User: The target is UPF0235 protein FP831_09825 from Chloroflexota.

Target sequence: MRSDLDKAIIKIKLIPRSPRNEIVGAMADGTIKIKITAPPVDGQANQSVIKYLAETLKISYNNLEIISGKTSHNKLISISGIKQEAVNAFLQKHFSS

Starting antibody Fv, numbered sequentially along each chain: VH: EVQLQQSGAELVRPGALVKLSCKASGFTFTEYLIHWVKQRPEQGLELIGWIDPDDGETIYDPKFQDKASITADTSSNTAYLQLSSLTSEDTAVYYCARDDLRSYAYWGQGTTLTVSS VL: DIKMTQSPSSMSASLGESVTITCKASRDIRNILSWYQQKPWKSPKTLIYYADKLFDGVPSRFSGSGSGQDYSLTISSLESDDTATYYCLQGLSDLATFGSGTKLELK

Structure prediction before any mutation:
Amino acid sequence: MRSDLDKAIIKIKLIPRSPRNEIVGAMADGTIKIKITAPPVDGQANQSVIKYLAETLKISYNNLEIISGKTSHNKLISISGIKQEAVNAFLQKHFSS
Amino acid sequence: EVQLQQSGAELVRPGALVKLSCKASGFTFTEYLIHWVKQRPEQGLELIGWIDPDDGETIYDPKFQDKASITADTSSNTAYLQLSSLTSEDTAVYYCARDDLRSYAYWGQGTTLTVSS
Amino acid sequence: DIKMTQSPSSMSASLGESVTITCKASRDIRNILSWYQQKPWKSPKTLIYYADKLFDGVPSRFSGSGSGQDYSLTISSLESDDTATYYCLQGLSDLATFGSGTKLELK
């Protein structure tokens, strides 16, 4: 049985220069607030959040792509090989709140 | 109740500068992006740009890069749109809108700007 | 840059009919598309978000459909209050793009 190649999409608000990596929780509109230790230099923070999400979701970082907001703290991330509902459930399990 | 209350109509001369306001209430101002949208008479809607009030980040449509300046004051929960070097092409209604996951769930009532010679 | 092609630019329809308005994006926008209704001298109101999700308080005779590049708004059982201009909006890119609008008049 092959998995569907659906792409889940999440919106995140990135908080760089944080004491630790942390998936804080969902904002009122469903945006996922994520703290990252990396500085707000675009390339470093982007690589760090992709790696952190991949580790958290237990998938290859090659399955994640920043599809919007590469130079913004407000980003859309496409996650391939996993359904939207599963991504939402995994992220909710890791909310620090 | 979520509200975006915009400043009153403006009548200005060409070449002038104007600052329009959008006061937010009923939600946490720093948790949402505020977008500014232009609508010329009998024309469609076009995005000017947006601000994240939490950190002041702004993004502008290239057409407005040298025309518009968007700011926010978190102490008064107010976003601002400043328009410079006004011409008749700037005569329009200007809306602020709250971004909810890449859609505009709530809109201000609009501010009419008239640039007359 | 994502271009939105909205059609028709205007239409007339009778009470009780159904109409469909379309928007085509220049590339796949992953269902990040919303529909708005604007009446003269009023701000736009949200009808549909995420291509097919009905916004709170919007009558169920409004419905959205589509995926990829092709999206539609259907208004069934038209009422006189539906006379308005309708816009789509793609929200995938950092800078959202509106369709050009569809004026709907009822006769």
């Amino acid at each position: 049985m092959r998995s569907d190649l659906d792409k889940a999409i999440i919106k995140i608000k990135l908080i760089p220069r944080s004491p630790r990596n942390e998936i804080v929780g969902a904002m009122a509109d469903g945006t996922i607030k994520i703290k990252i230790t990396a500085p707000p230099v675009d390339g470093q923070a982007n690589q760090s959040v992709i790696k952190y999400l991949a580790e958290t979701l237990k998938i290859s970082y090659n399955n994640l792509e920043i599809i919007s907001g590469k130079t913004s703290h407000n980003k859309l991330i496409s996650i391939s090989g996993i359904k939207q509902e599963a991504v939402n459930a995994f992220l909710q399990k890791h909310f620090s709140s | 109740e979520v509200q975006l209350q915009q400043s009153g109509a403006e009548l200005v001369r060409p070449g002038a500068l104007v600052k329009l306001s959008c006061k937010a209430s009923g939600f946490t101002f720093t948790e949402y992006l505020i977008h500014w949208v232009k609508q010329r008479p009998e024309q469609g809607l076009e995005l000017i740009g947006w601000i994240d009030p939490d950190d002041g980040e702004t993004i502008y449509d290239p057409k407005f890069q040298d025309k518009a300046s968007i700011t926010a004051d978190t102490s008064s929960n107010t976003a601002y749109l400043q328009l410079s070097s006004l011409t008749s092409e700037d005569t329009a209604v200007y809306y602020c809108a709250r971004d909810d996951l890449r859609s505009y769930a709530y809109w201000g009532q609009g501010t009419t700007l008239t640039v007359s010679s | 840059d994502i271009k939105m092609t909205q059609s028709p630019s205007s239409m007339s329809a009778s009470l009780g009919e159904s109409v469909t308005i379309t928007c085509k994006a220049s590339r796949d926008i992953r269902n990040i598309l919303s529909w708005y209704q604007q009446k003269p001298w009023k701000s736009p109101k949200t009808l549909i978000y995420y291509a097919d999700k009905l916004f709170d308080g919007v009558p169920s005779r409004f419905s959205g459909s589509g995926s990829g590049q092709d999206y539609s708004l259907t208004i069934s059982s038209l009422e006189s209050d539906d006379t308005a201009t309708y816009y789509c909006l793609q929200g995938l890119s950092d800078l959202a793009t509106f369709g050009s609008g569809t004026k709907l008049e009822l006769k």

Reply: The structures and binding effects discussed here are computed, not measured.

User: In the first trial, does heavy-chain Y32E+L33P+L101K improve complementarity with the target?

Reply: No, predicted binding is far worse, and no reliable pose emerges. In the starting design, heavy-chain Y32 rests against target A28 and D29, L33 against target N74, and L101 against target K11 and D29. New charges beside like-charged target residues may repel, and proline may distort CDR-H1, but these effects can't be separated. The start remains the running best.

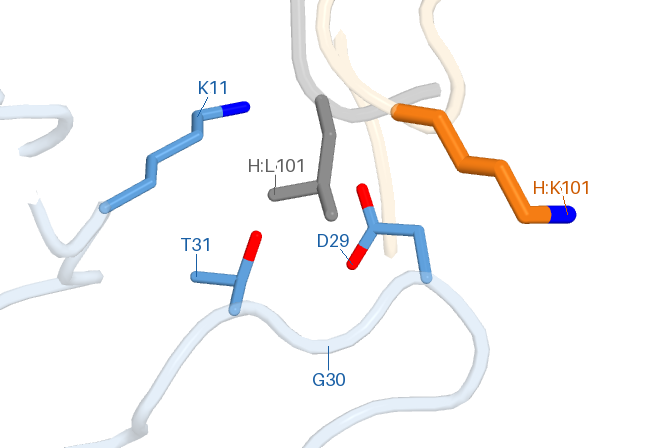
Heavy-chain L101K laid onto the earlier pose near target K11 and D29, with the old side chain gray, the new one orange and target residues blue. Dashes in these pictures mark polar contacts in a single prediction; some don't hold up in repeat predictions, and the text doesn't count them.

User: True or false: heavy-chain L101H with light-chain R30I+L92F binds less tightly than the running best.

Reply: True, it is predicted to bind less tightly. Heavy-chain H101 only grazes target D29 and leaves K11, which also loses its salt bridge to heavy-chain D99. Light-chain I30 keeps target I9 but gives up a hydrogen bond to S78, while light-chain F92 preserves leucine's contacts. The losses around target K11 are a plausible cause.

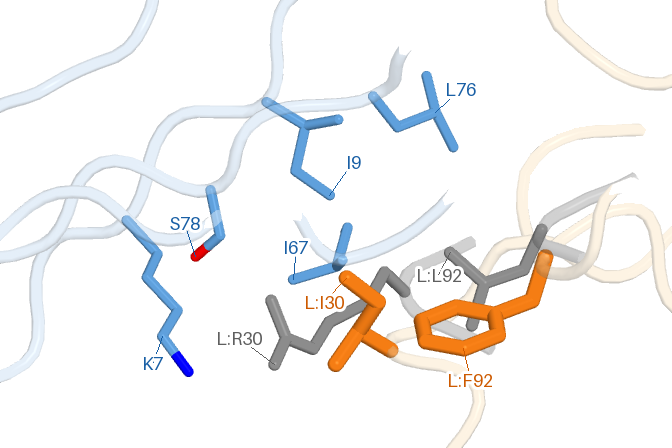
Light-chain R30I+L92F near target I9, I67 and S78.

User: Is light-chain R30Y+I32F something I'd regret ordering?

Reply: No, it improves predicted binding and becomes the running best. In CDR-L1, R30 holds a positive charge near target K7. Tyrosine removes that charge and the hydrogen bond to target S78, and packs on target I67 as well as I9. Light-chain F32 keeps target I9 and adds L76. Aromatic rings seem to suit this hydrophobic strand surface.

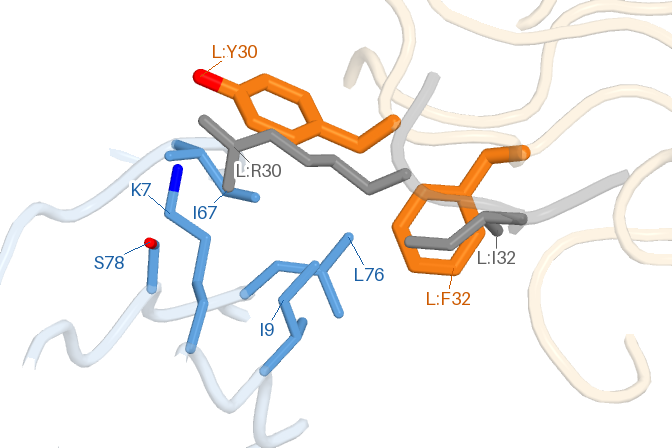
Light-chain R30Y+I32F near target K7, I9, I67 and L76.

User: Light-chain F32Y+L92M: good idea or bad idea?

Reply: Bad idea; predicted binding drops. Light-chain Y32 still covers target I9 and L76, but brings a hydroxyl to a greasy patch. In CDR-L3, M92 keeps the backbone hydrogen bond to target S68 and loses the packing on I67. Either could outweigh a new salt bridge between heavy-chain D54 and target K33.

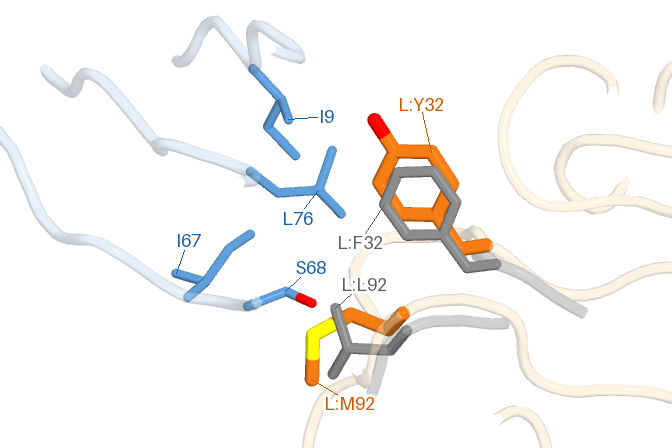
Light-chain F32Y+L92M near target I9, I67, S68 and L76.

User: Is heavy-chain D54S+L101Y+R102S worse at binding than the running best?

Reply: Yes, far worse in the prediction, with no dependable pose. The mutations remove heavy-chain D54's salt bridge to target K13, along with R102's hydrogen bond to target S68 and packing on L76. They also put a large ring where heavy-chain L101 brushes target K11 and D29. No single culprit is identifiable.

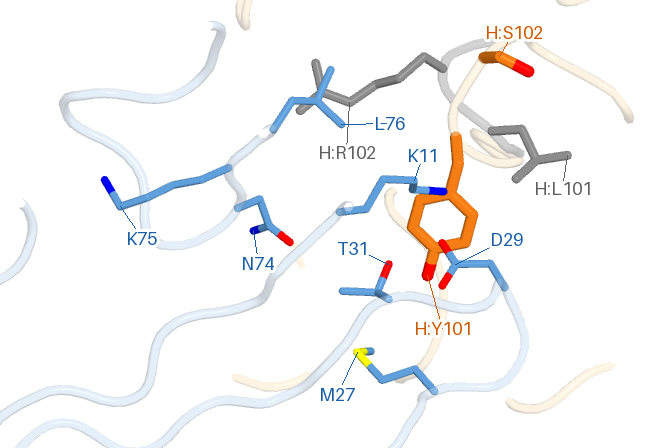
Heavy-chain L101Y+R102S laid onto the earlier pose near target K11, D29 and L76.

User: Does heavy-chain E31D+L33Q make the binder stick better?

Reply: Yes, predicted binding improves, making this the running best. Heavy-chain D31 packs on target A28, replacing glutamate's contact with M27 and hydrogen bond to the A28 backbone. Heavy-chain Q33 lightly touches target K11 as well as N74, polar neighbors that may prefer an amide to leucine. The benefit could also be indirect, since heavy-chain D54 gains a salt bridge to target K33, and D55 one to target K13.

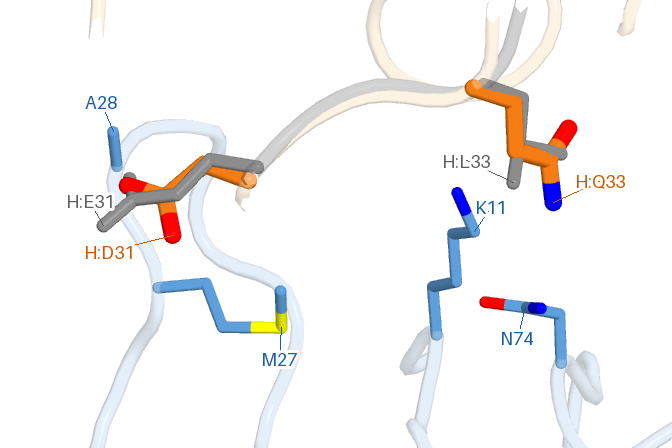
Heavy-chain E31D+L33Q near target K11, M27, A28 and N74.

User: Does heavy-chain Y32F+D52T+E57K improve the fit to the target?

Reply: No, predicted binding worsens greatly, and the pose becomes uncertain. In the running best, heavy-chain D52 pairs with target K13 and hydrogen-bonds to N74, while heavy-chain E57 bonds to target S72, H73 and N74. Losing both acids and adding a lysine probably makes CDR-H2 a poor partner for this basic region. Removing the hydroxyl from heavy-chain Y32, by target A28 and D29, may also contribute.

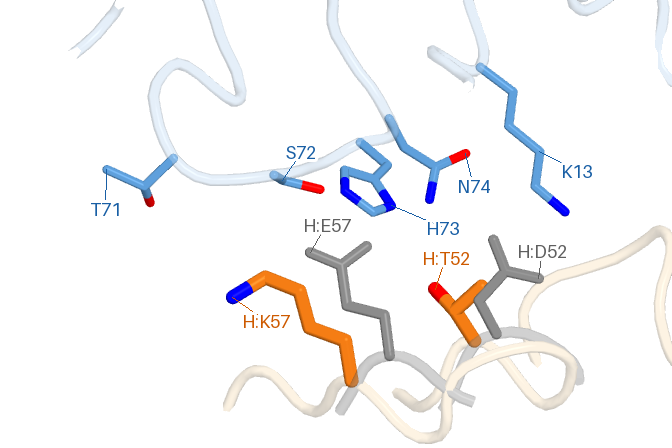
Heavy-chain D52T+E57K near target K13, S72, H73 and N74.

User: True or false: heavy-chain D31N with light-chain S93T+D94L binds less tightly than the running best.

Reply: True, and the predicted loss is large. Heavy-chain N31 only skims target M27 and A28, where aspartate packs on A28. Light-chain T93 grazes target S68, as serine does. Light-chain L94 packs on target G69 and S72, replacing aspartate's light contacts along that polar loop. Losing two negative charges may matter, but the contacts don't explain so large a drop.

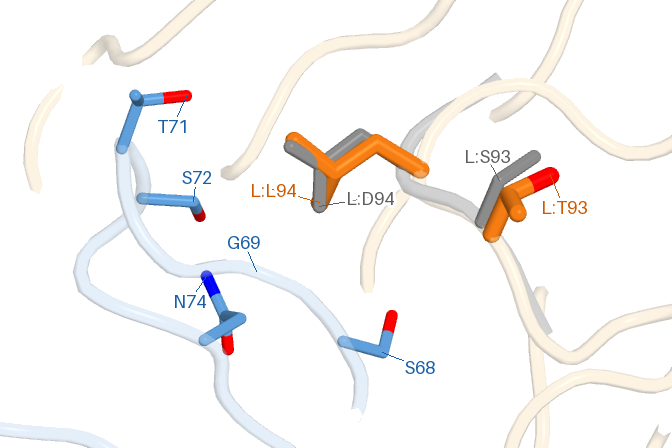
Light-chain S93T+D94L near target S68, G69 and S72.

User: Would I regret ordering heavy-chain D54E+R102K with light-chain Y30W?

Reply: Probably; predicted binding gets worse. Heavy-chain E54 keeps the salt bridge to target K13 but loses K33. Heavy-chain K102 stays on target L76 without arginine's hydrogen bond to S68. Light-chain W30 adds target K7 and S78 to tyrosine's contacts, yet the broader coverage apparently doesn't compensate.

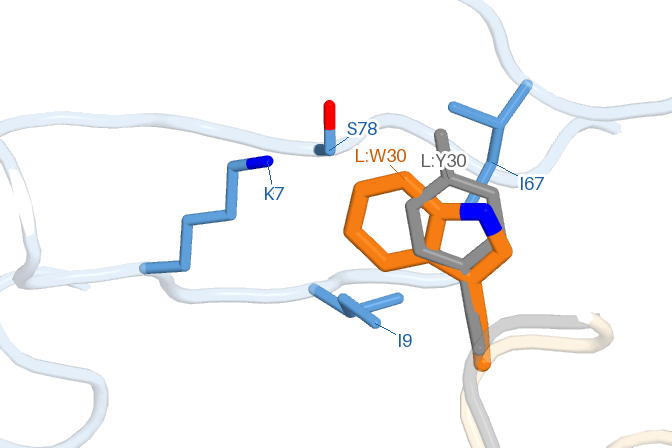
Light-chain Y30W near target K7, I9, I67 and S78.

User: Heavy-chain D99G with light-chain F32K: good or bad for binding?

Reply: Bad; predicted affinity falls sharply, and no convincing pose remains. Glycine removes heavy-chain D99's salt bridge to target K11 and may loosen CDR-H3. Lysine puts a charge where light-chain F32 covers the hydrophobic target residues I9 and L76. Either could be damaging.

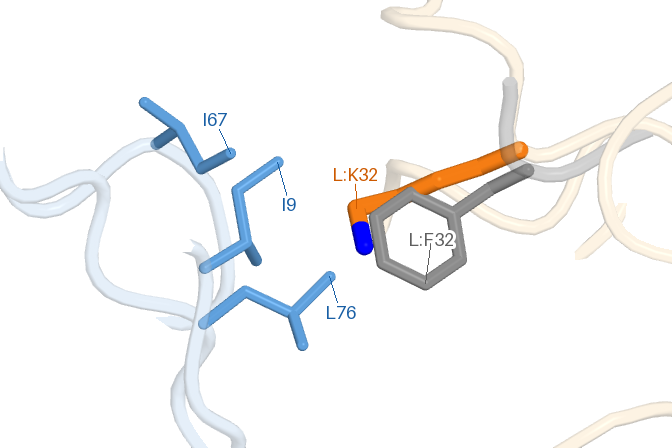
Light-chain F32K laid onto the earlier pose near target I9, I67 and L76.

User: Is heavy-chain L101I+S103Y+Y104F a worse binder than the running best?

Reply: No, it's predicted to be better and becomes the running best. Heavy-chain I101 keeps target K11 and D29 and adds G30. Heavy-chain positions 103 and 104 have no lasting target contact before or after, so any effect probably comes through the shape of CDR-H3. Heavy-chain Q33 gains a hydrogen bond to target K11, and D31 one to the target A28 backbone. Heavy-chain R102 also no longer sits close to the like charge of target K11.

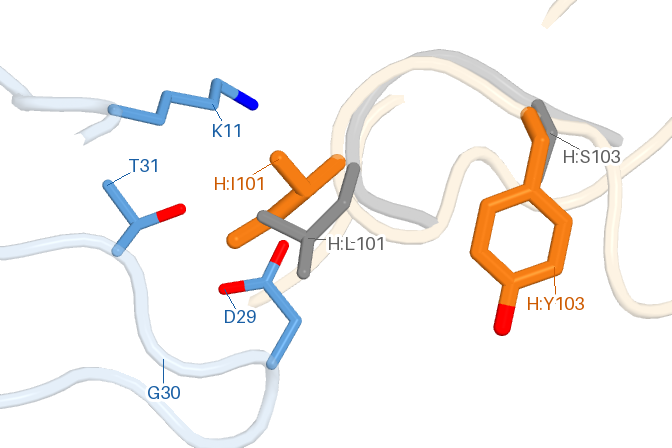
Heavy-chain L101I+S103Y near target K11, D29 and G30.

User: Does heavy-chain D31E+D52G tighten the grip on the target?

Reply: No, predicted binding stays roughly where it is, so the running best stands. Heavy-chain E31 reproduces aspartate's contacts with target M27 and A28. Heavy-chain G52 loses the bonds to target K13 and N74, and D54 loses target K33. The contacts don't explain this tolerance, though neighboring acids may be enough for target K13.

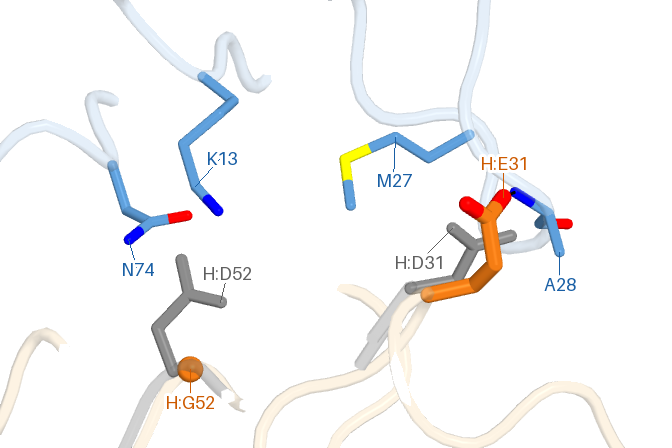
Heavy-chain D31E+D52G near target K13, M27, A28 and N74.

User: Does heavy-chain Q33E+D52G with light-chain L92V improve complementarity?

Reply: No, modelled binding worsens. Heavy-chain E33 turns the hydrogen bond to target K11 into a salt bridge, and light-chain V92 keeps target I67 and S68. Heavy-chain G52 again loses target K13 and N74, while heavy-chain W50 now packs on target N74. Since the previous trial tolerates D52G, suspicion falls on the other two mutations or the combination, though their contacts show no obvious defect.

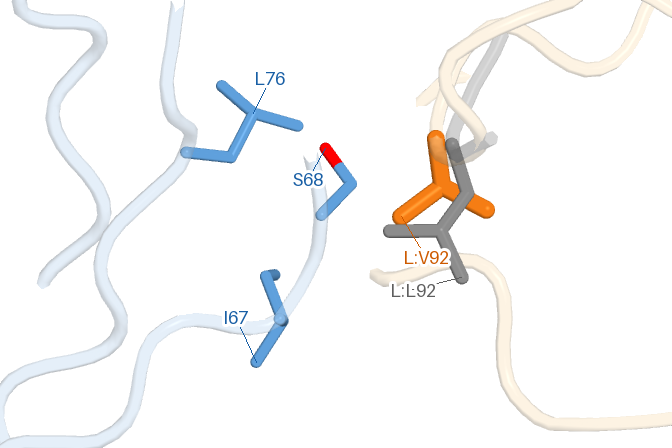
Light-chain L92V near target I67, S68 and L76.

User: True or false: heavy-chain D54S with light-chain S93A binds less tightly than the running best.

Reply: False; predicted binding is roughly equal, and the running best is unchanged. Heavy-chain S54 trades salt bridges to target K13 and K33 for a hydrogen bond to K13. Light-chain A93 brushes target S68, like serine. This suggests that heavy-chain D54S alone doesn't account for the fifth trial's result, although the background differs.

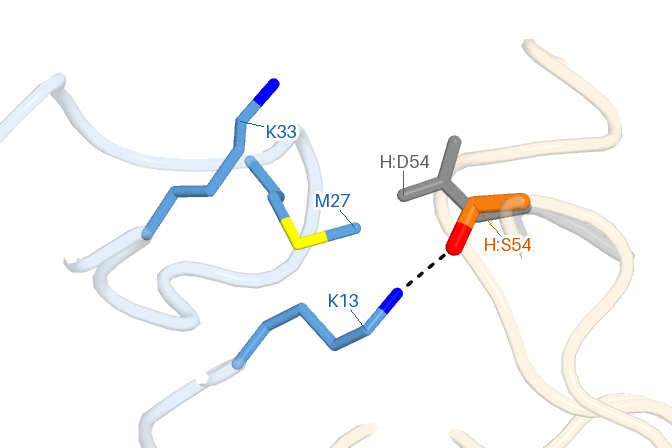
Heavy-chain D54S near target K13 and K33.

User: Is heavy-chain E57D+D100H with light-chain F32I an order I'd regret?

Reply: Probably, as computed binding gets worse. The shorter heavy-chain D57 just reaches target S72, losing glutamate's hydrogen bonds to S72, H73 and N74. Heavy-chain H100 gains a contact with target D29, but light-chain I32 loses target L76 and keeps only I9. The lost reach may be responsible at either site.

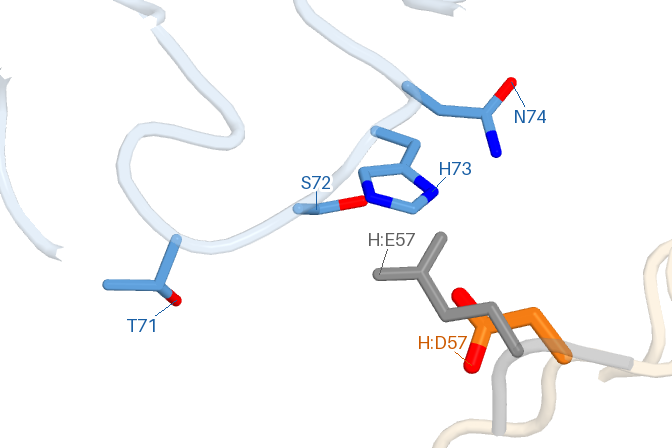
Heavy-chain E57D near target S72, H73 and N74.

User: Heavy-chain D52R+R102L with light-chain L92Y: good idea or bad?

Reply: Bad idea; predicted binding drops steeply, leaving no trustworthy pose. Heavy-chain R52 puts a bulky positive group where aspartate pairs with target K13, plausibly harsher than glycine's simple removal of charge. Heavy-chain L102 cannot make arginine's hydrogen bond to target S68, and light-chain Y92 may crowd the spot where leucine meets target I67.

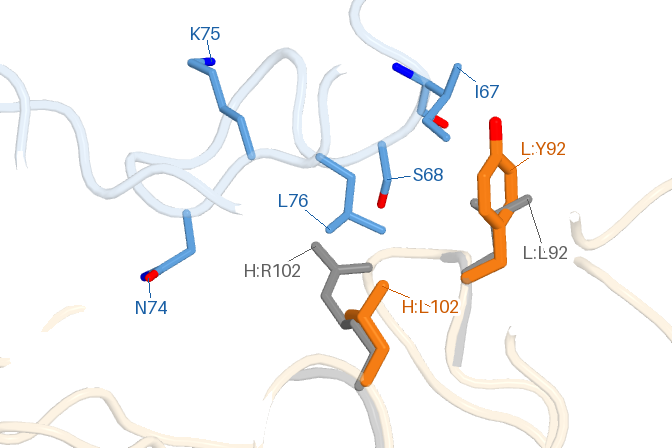
Heavy-chain R102L and light-chain L92Y laid onto the earlier pose near target I67, S68 and L76.

User: Is heavy-chain E57I with light-chain Y30W+D94E worse than the running best?

Reply: No, they're predicted to be comparable, so the running best stays. Heavy-chain I57 gives up glutamate's hydrogen bonds and only grazes target H73, and heavy-chain Q33, D52 and D55 also lose hydrogen bonds. Light-chain W30 leaves target I9 but adds E65 and S78. Light-chain E94 bonds to target S72 instead of the G69 backbone. These new contacts may offset the losses.

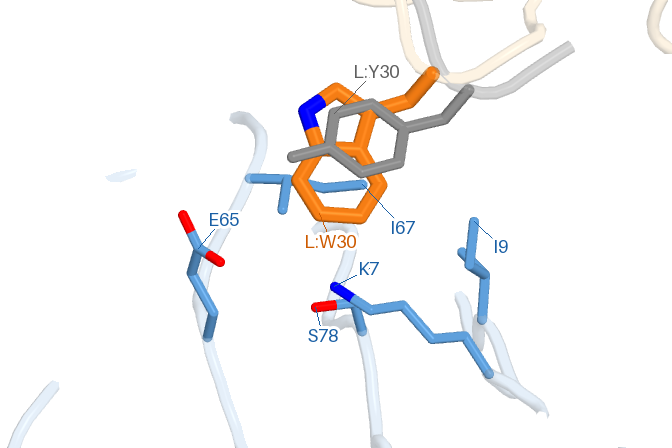
Light-chain Y30W near target K7, I9, E65, I67 and S78.

User: Which design is best overall?

Reply: The one carrying heavy-chain E31D+L33Q+L101I+S103Y+Y104F and light-chain R30Y+I32F. It is predicted to bind far better than the start, with a confidently modelled interface.

Its sequence: VH: EVQLQQSGAELVRPGALVKLSCKASGFTFTDYQIHWVKQRPEQGLELIGWIDPDDGETIYDPKFQDKASITADTSSNTAYLQLSSLTSEDTAVYYCARDDIRYFAYWGQGTTLTVSS VL: DIKMTQSPSSMSASLGESVTITCKASRDIYNFLSWYQQKPWKSPKTLIYYADKLFDGVPSRFSGSGSGQDYSLTISSLESDDTATYYCLQGLSDLATFGSGTKLELK

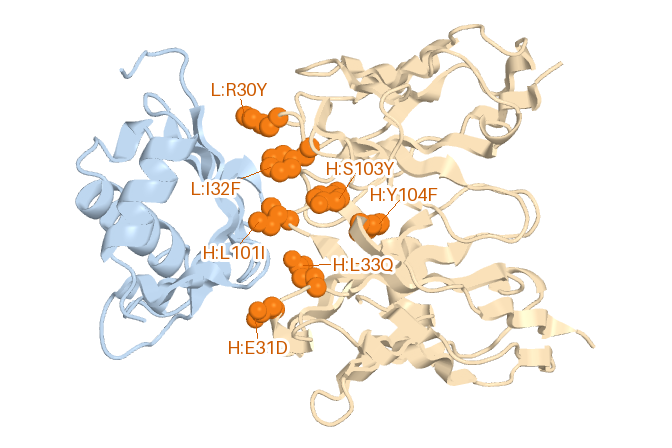
The whole final complex, with the target pale blue, the binder pale orange and side chains that differ from the start as orange spheres.

User: What does this target want from a binder?

Reply: The predictions favor hydrophobic cover for target I9, I67 and L76, from aromatic light-chain Y30 and F32 together with light-chain L92. Around target K11 and the A28 to G30 loop, they favor an acid at heavy-chain 31, a ring at 32, neutral polar Q33 and branched I101. Heavy-chain R102 supplies both a hydrogen bond to target S68 and packing on L76.

They also favor an acidic CDR-H2, with heavy-chain D52, D54, D55 and E57 facing target K13, K33 and the S72 to N74 stretch, plus an acid at light-chain 94. Heavy-chain D52, D54 and E57 can each give way to an uncharged residue in some combination, so none appears indispensable.

Designs fare worse in the predictions when they add positive charge at heavy-chain 52, 57 or 101 or light-chain 32, or replace heavy-chain R102 or light-chain L92. Because every trial combines mutations, these are inferred preferences rather than isolated effects.